# Exploring a nanobody's interface with a RidA family protein

The target is a RidA family protein from the Terrabacteria group.

Target sequence: MGTRSGDYVYVAGMRGIDPATNELADGDLERVRQSFLNMQTIAESEGATLQDAVRLVVYVTDMDAHRPLVNEVQEELWDGAMYPPRSIIEVAGLNDEDIVEVEGTFYAPAEGSS

Starting nanobody, numbered sequentially along the chain: QVQLVESGGGLVQPGGSLRLSCAASGSSVSEYKMGWYRQAPGEQRESVASMLPSGLIRYADSVKGRFTISRDNAKNTVALQMNSLKPEDTAVYYCHALDLNYDDYPSYWGQGTQVTVSS

A model of the two together, with the target as the first chain:
Amino acid sequence: MGTRSGDYVYVAGMRGIDPATNELADGDLERVRQSFLNMQTIAESEGATLQDAVRLVVYVTDMDAHRPLVNEVQEELWDGAMYPPRSIIEVAGLNDEDIVEVEGTFYAPAEGSS
Amino acid sequence: QVQLVESGGGLVQPGGSLRLSCAASGSSVSEYKMGWYRQAPGEQRESVASMLPSGLIRYADSVKGRFTISRDNAKNTVALQMNSLKPEDTAVYYCHALDLNYDDYPSYWGQGTQVTVSS
């Protein structure tokens, strides 16, 4: 799910799986939102927030349909903060015919590092 | 590319109202994240309000309930209705367009319009 190296946390590609049901979230926008929320959960376990992201990569299967959804979710979750550097890439396919996968790198200095 | 020209600034008493307008040319305002920013002397430029192409709106906490952003696609304009103005709202206000169709987020600014709230 994620790996720490020094002050940085690397979150693996997160799909929009609802943690309560273990199923892909229903609806394209909700699935995009859930993929970002799942990444947020990993970042928070290491003391970071989404606003601590220094890099995002987003994989989608339909750029025209999905980029606007990614943009809407980013606006929602960054809450007025500046967006991190991003690559959004259209791929031929994702696991289980999914539509979106997101990975991120976060600045998350370890508490009490000494 | 889009070009932005603000209007509607001026001097106003505390508690008064102003309506800022941003006229766009070259592209439709509906294709951008449109926003209003402000900058007082010696301060960083700060986000005041924004609207996504989808219509999703956000406001800074300091202006919620007092300011309203709106978009008129037919006139290709974005407006900021500013009510209950305070001296702290004194700043140059800028119209901003952010192109979310590109990952380097091309950004376009107007030249700004001065708002001064003073008795």

All structures and binding effects described here are predicted by computation, and none has been measured.

## Step 1: R58S

Arg58, in the nanobody's CDR2, lies against the target's Glu75 and Asp79 and forms a salt bridge with the latter. With serine there, the design ranks about level, so the starting sequence remains the incumbent. Ser58 makes no lasting contact, and the pose shifts, losing some contact with target Glu75 and Tyr83 while binder Pro53 and Ser54 meet target Glu72. The gains may offset the losses.

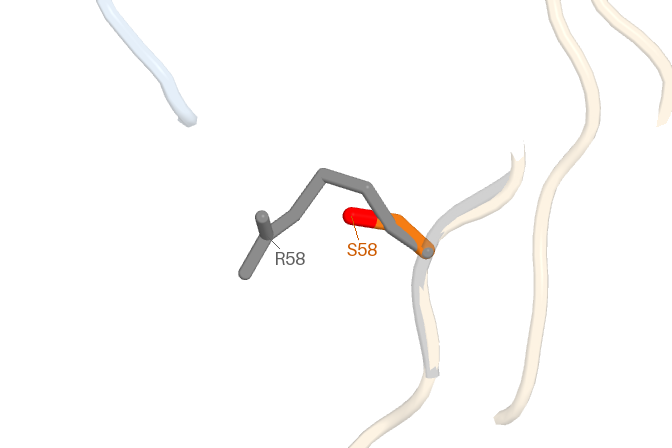
R58S with the old binder overlaid on the new pose, old side chain in gray and new in orange; target residues, blue in other close-ups, are too distant to appear. These views use one predicted model apiece and draw its polar contacts as dashes; the discussion ignores those that don't recur across predictions.

## Step 2: L52T

Threonine replaces Leu52 of CDR2, which rests on the target's Glu72 and Glu75. The variant ranks lower and has no reliable pose. A shorter, more polar side chain probably covers the carbon stems of those glutamates less well.

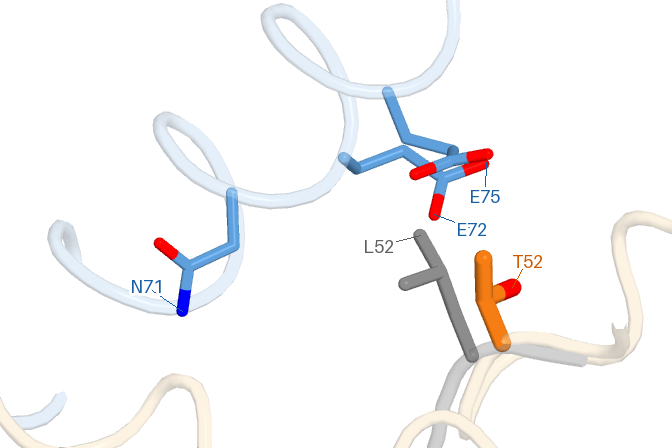
L52T beside target Asn71, Glu72 and Glu75.

## Step 3: L52F

The same leucine, lying over target Glu72 and Glu75, now becomes phenylalanine. This design ranks higher and becomes the incumbent. Phe52 touches both glutamates and extends to target Glu76, suggesting that a broad ring suits this helix face.

The pose shifts too. Binder Ser54 gains hydrogen bonds to target Glu72 and binder Leu56 settles on Glu76, while the losses include the hydrogen bond from binder Ser50 to Glu75.

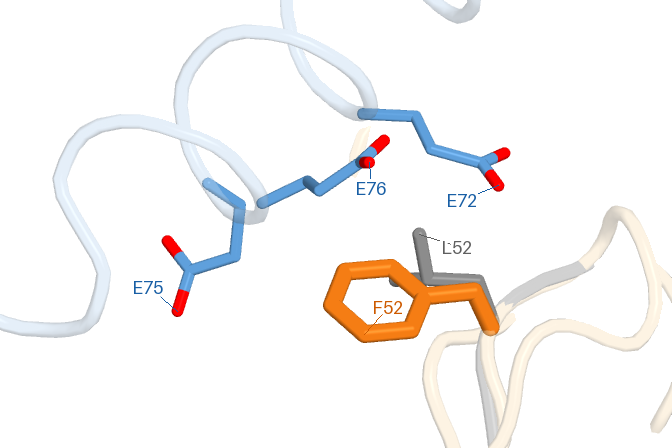
L52F with target Glu72, Glu75 and Glu76, the old binder overlaid on the new pose.

## Step 4: L100Y

In CDR3, Leu100 nestles against target Asn71 and Glu72, and its backbone hydrogen-bonds to Asn71. A tyrosine replacement ranks far lower, with no dependable pose. The larger ring may not fit where the loop runs so close to the helix.

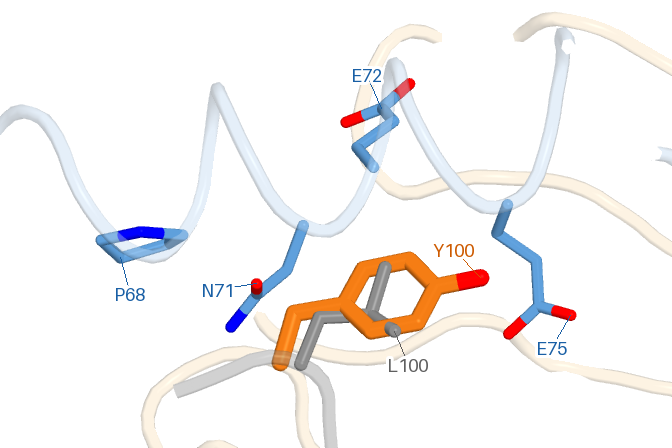
L100Y among target Pro68, Asn71, Glu72 and Glu75.

## Step 5: F52R

Arginine takes the place of binder Phe52, which spans the target's Glu72, Glu75 and Glu76. The result ranks lower. Arg52 still touches Glu72 and forms a salt bridge with Glu75, but loses the packing on Glu76. Even on this acidic patch, broad coverage seems to be worth more at this position than an opposite charge.

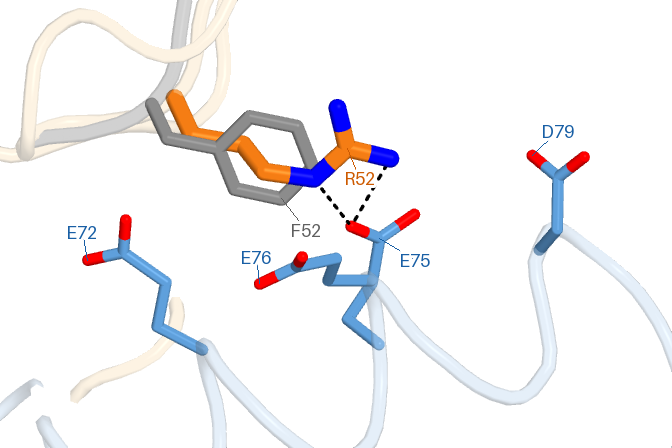
F52R facing target Glu72, Glu75, Glu76 and Asp79.

## Step 6: L56M

Leu56 of CDR2 leans on target Glu76. Changing it to methionine leaves the ranking essentially unchanged, and the incumbent keeps leucine. Met56 touches the same residue, so the two hydrophobic side chains appear to do the same job.

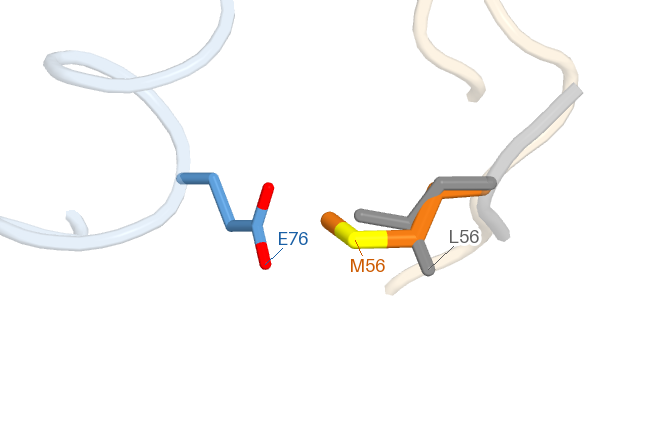
L56M next to target Glu76.

## Step 7: R58H

Binder Arg58 now lies along target Glu76, hydrogen-bonds to its backbone and pairs with target Asp79. With histidine in its place, the design ranks lower. His58 only grazes those residues, probably because it is shorter and mostly uncharged. Serine's even result in step 1 came in a different setting, where Ser54 contacts that this incumbent already has could still be gained as compensation.

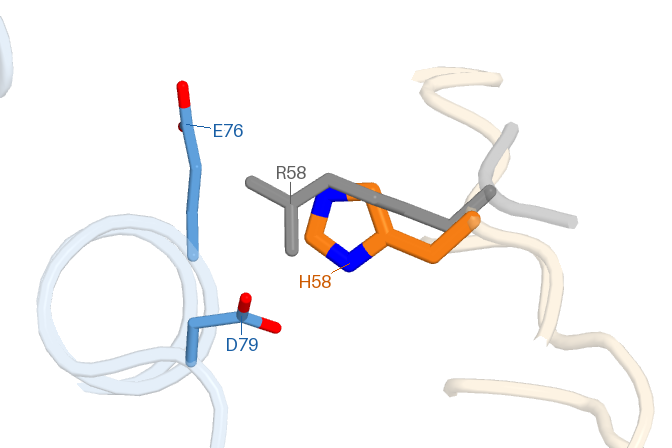
R58H with target Glu76 and Asp79.

## Step 8: S54A

Ser54 in CDR2 hydrogen-bonds to target Glu72 through both its backbone and its side chain. Alanine, which removes only the hydroxyl, ranks far lower, and no trustworthy pose emerges. So large an effect from so small a change points to the hydroxyl as an anchor.

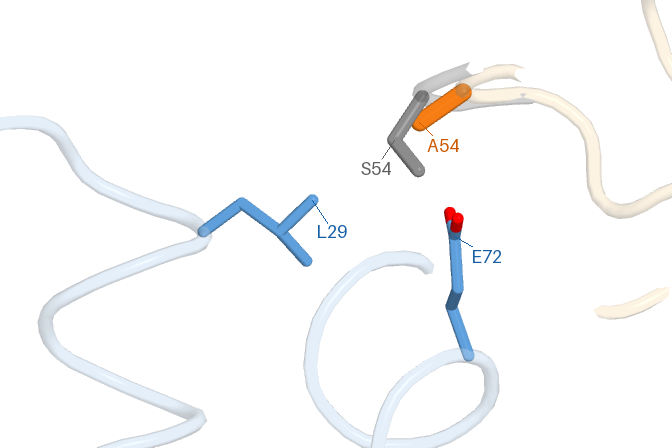
S54A near target Leu29 and Glu72.

## Step 9: S54M

Next, methionine replaces the same serine, the hydrogen-bond partner of target Glu72. This variant also ranks far below the incumbent and cannot be placed with confidence. Extra hydrophobic surface apparently does not make up for the hydroxyl, and the bulk may crowd the site.

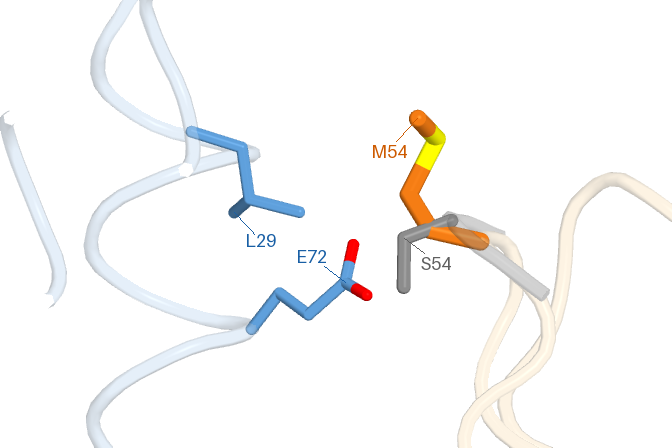
S54M alongside target Leu29 and Glu72.

## Step 10: D103L

Asp103 of CDR3 forms salt bridges with the target's Arg67 and Arg86, rests against Arg67 and hydrogen-bonds to target Asn71. Leucine here ranks far lower, leaving the pose uncertain. The likely cause is that a nonpolar side chain gives the arginines no negative charge to pair with.

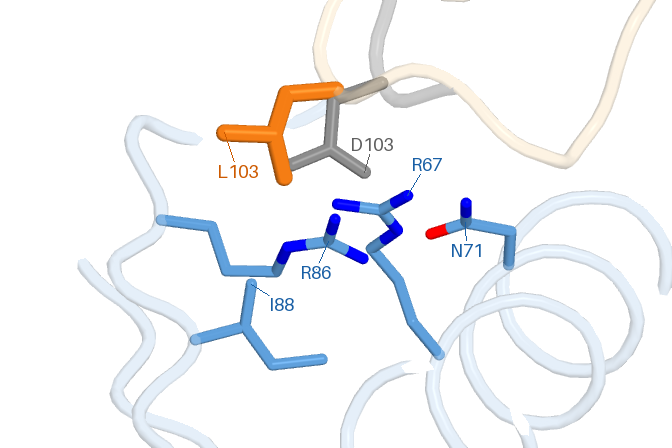
D103L among target Arg67, Asn71, Arg86 and Ile88.

## Step 11: L56N

Binder Leu56, in contact with target Glu76, becomes asparagine, which is similar in size but polar. The design ranks lower. Asn56 merely brushes target Leu29, Arg33 and Glu72. Nearby, binder Arg58 gains a salt bridge with Glu76 but loses its bonds to that residue's backbone and to target Asp79. A hydrophobic residue at 56 may both cover Glu76 and help position the arginine.

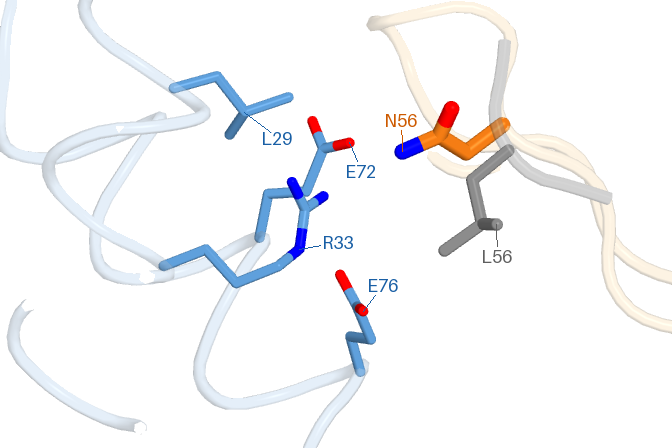
L56N with target Leu29, Arg33, Glu72 and Glu76.

## Step 12: Y105H

Tyr105 in CDR3 sits against target Asn71 and Tyr83, with a hydrogen bond to Asn71. The histidine replacement ranks higher and joins Phe52 in the incumbent. His105 touches the same residues without the hydrogen bond, and binder Pro53 now meets target Glu72. A smaller ring may let the nanobody seat better, though the contacts do not clearly explain the gain.

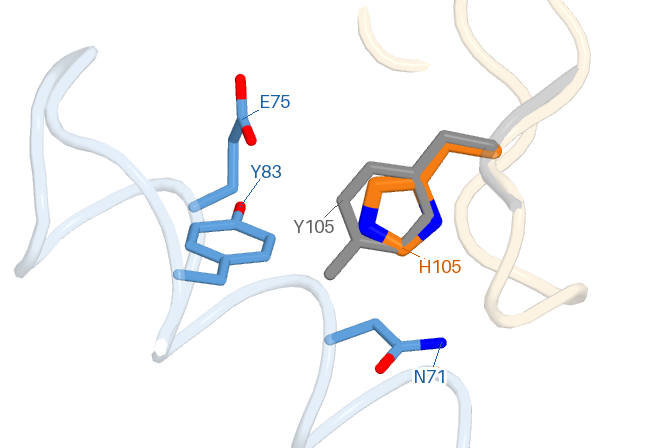
Y105H beside target Asn71, Glu75 and Tyr83.

## Step 13: L56M

Methionine is tried again for binder Leu56, which still rests on target Glu76 in the new incumbent. The two designs rank about the same, and leucine stays. Met56 preserves the contact with no apparent advantage.

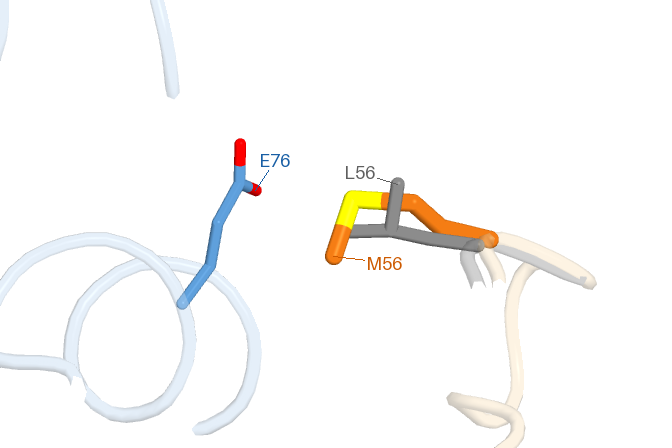
L56M in the His105 design, with target Glu76.

## Step 14: K33Q

Lys33 of CDR1 lies against target Glu75 and forms a salt bridge with it. Swapping in glutamine sends the design far lower in the ranking, with no convincing pose. Glutamine can hydrogen-bond but is neutral, which suggests that the charge pair matters.

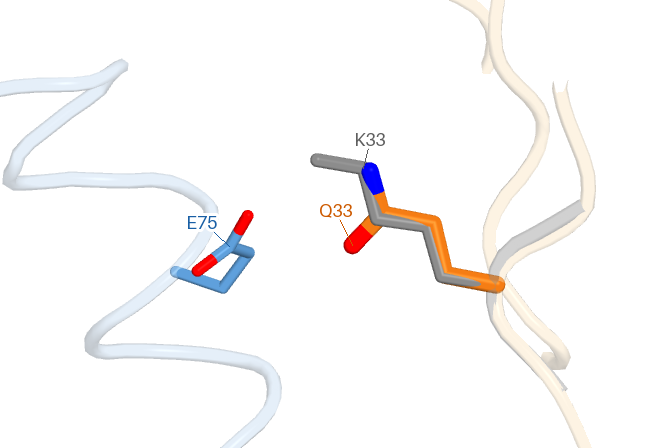
K33Q with target Glu75, the variant overlaid on the earlier design's pose.

## Step 15: S54G

Glycine removes the side chain of binder Ser54, which together with its backbone holds target Glu72. The variant ranks far lower and lacks a reliable pose. Glycine cannot crowd anything, so the missing hydroxyl is the simplest explanation shared by all three replacements here.

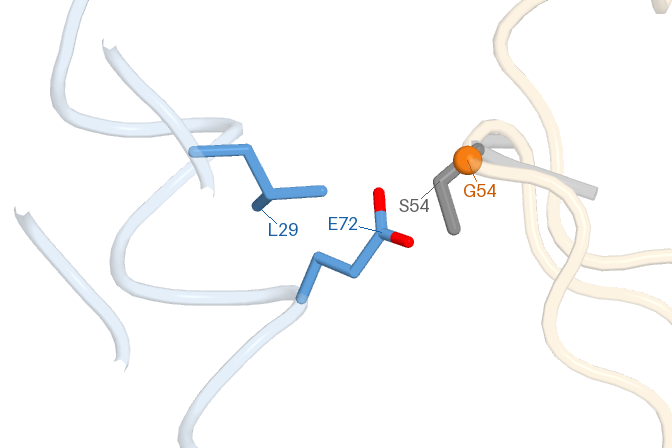
S54G with target Leu29 and Glu72, the variant overlaid on the earlier design's pose.

## Step 16: N101S/Y102G

Two CDR3 neighbors change together. Asn101, which touches target Pro68, becomes serine, and Tyr102, which only skims target Asn71, becomes glycine. The pair ranks higher, and both replacements pass into the incumbent.

The backbones of Ser101 and Gly102 hydrogen-bond to target Arg67 and Asn71, respectively. Binder His105 gains a hydrogen bond to Asn71, while binder Asp103 loses its own, along with its packing on Arg67. Smaller residues may let the loop's main chain approach the helix, but neither replacement can be credited alone.

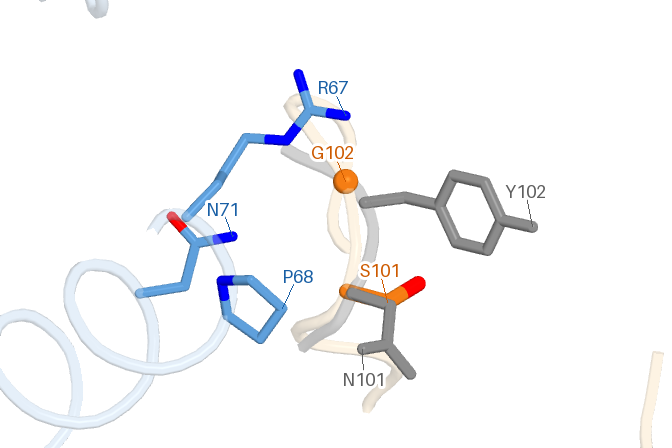
N101S/Y102G with target Arg67, Pro68 and Asn71.

## Step 17: S101D

Aspartate replaces the binder's new Ser101, whose backbone bonds to target Arg67. It ranks far lower, and no pose can be assigned with confidence. Although the arginine is close, another negative charge may repel binder Asp103 or be costly to bury. Size alone seems a weaker explanation, since earlier incumbents carry the similarly sized asparagine.

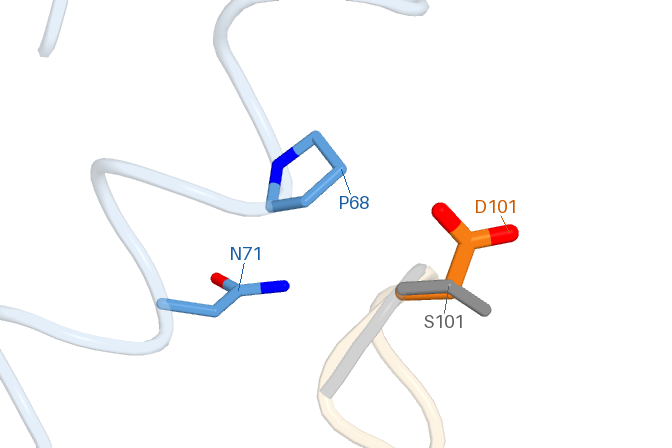
S101D near target Pro68 and Asn71.

## Step 18: H105Y

Binder His105, which touches target Asn71 and Tyr83 and hydrogen-bonds to Asn71, returns to tyrosine. The reversal ranks lower, in agreement with step 12. Tyr105 makes the same contacts, but binder Leu100 no longer packs against Asn71, a hint that the larger ring disturbs how the loop sits.

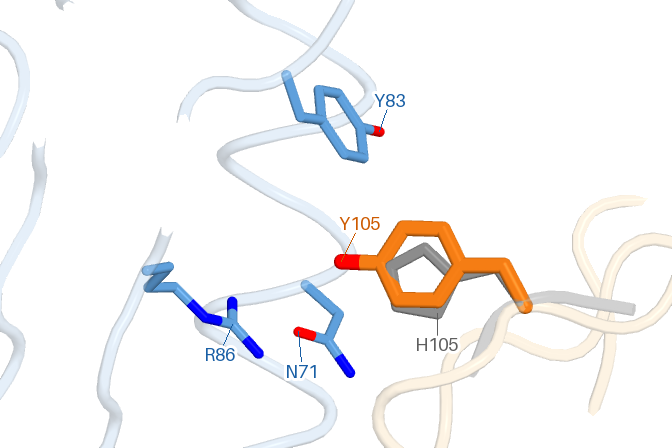
H105Y beside target Asn71, Tyr83 and Arg86.

## Step 19: E31D/L56M

Glu31 in CDR1, which has no stable target contact, becomes aspartate, while binder Leu56, on target Glu76, becomes methionine. The combination roughly ties with the incumbent and is not carried forward. Asp31 finds no steady partner either, and Met56 keeps the Glu76 contact, so the interface appears little changed.

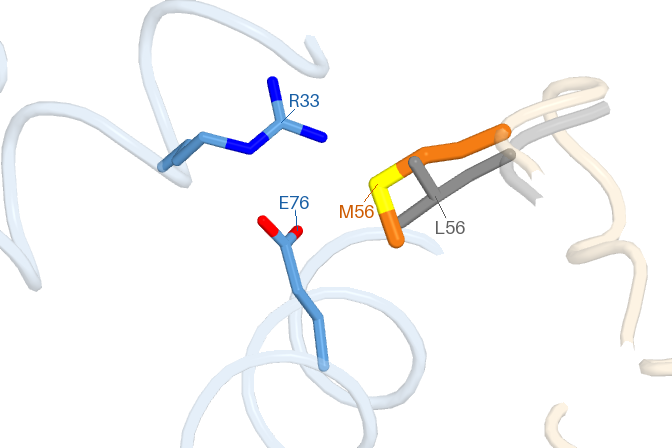
The L56M site of E31D/L56M, with target Arg33 and Glu76.

## The best design

The overall best is the design from step 16, carrying L52F/N101S/Y102G/Y105H. It ranks far higher than the starting nanobody, and its interface is predicted with moderate confidence.

Final sequence: QVQLVESGGGLVQPGGSLRLSCAASGSSVSEYKMGWYRQAPGEQRESVASMFPSGLIRYADSVKGRFTISRDNAKNTVALQMNSLKPEDTAVYYCHALDLSGDDHPSYWGQGTQVTVSS

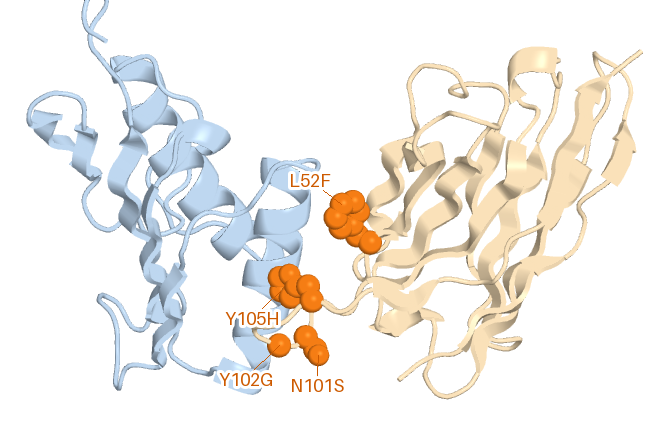
The final complex, with the target in pale blue, the nanobody in pale orange and side chains that differ from the start as orange spheres.

## What this target wants from a binder

The predictions favor a binder that follows the target's helical stretch from Arg67 to Glu76 and matches the charges at each end.

At the acidic end, they favor binder Lys33 paired with target Glu75, and the long, positive Arg58 reaching target Asp79. The hydroxyl of binder Ser54 appears central to holding target Glu72. The glutamates also offer surface to pack against, where phenylalanine does best of the residues tried at binder position 52, and leucine or methionine serves at 56.

At the other end, the models favor a negative Asp103 on the binder to meet target Arg67 and Arg86. Around target Asn71 they prefer a compact CDR3, with leucine at 100, the Ser101 and Gly102 pair bonding through the backbone, and histidine over tyrosine at 105.

The largest predicted penalties come from removing the binder's charge at 33 or 103, losing the hydroxyl at 54, or placing tyrosine at 100 or aspartate at 101. Threonine or arginine at 52, asparagine at 56 and histidine at 58 are also disfavored. A nearby opposite charge on the target is not enough reason to add a charged residue, as both Arg52 and Asp101 rank below the neutral residues they replace.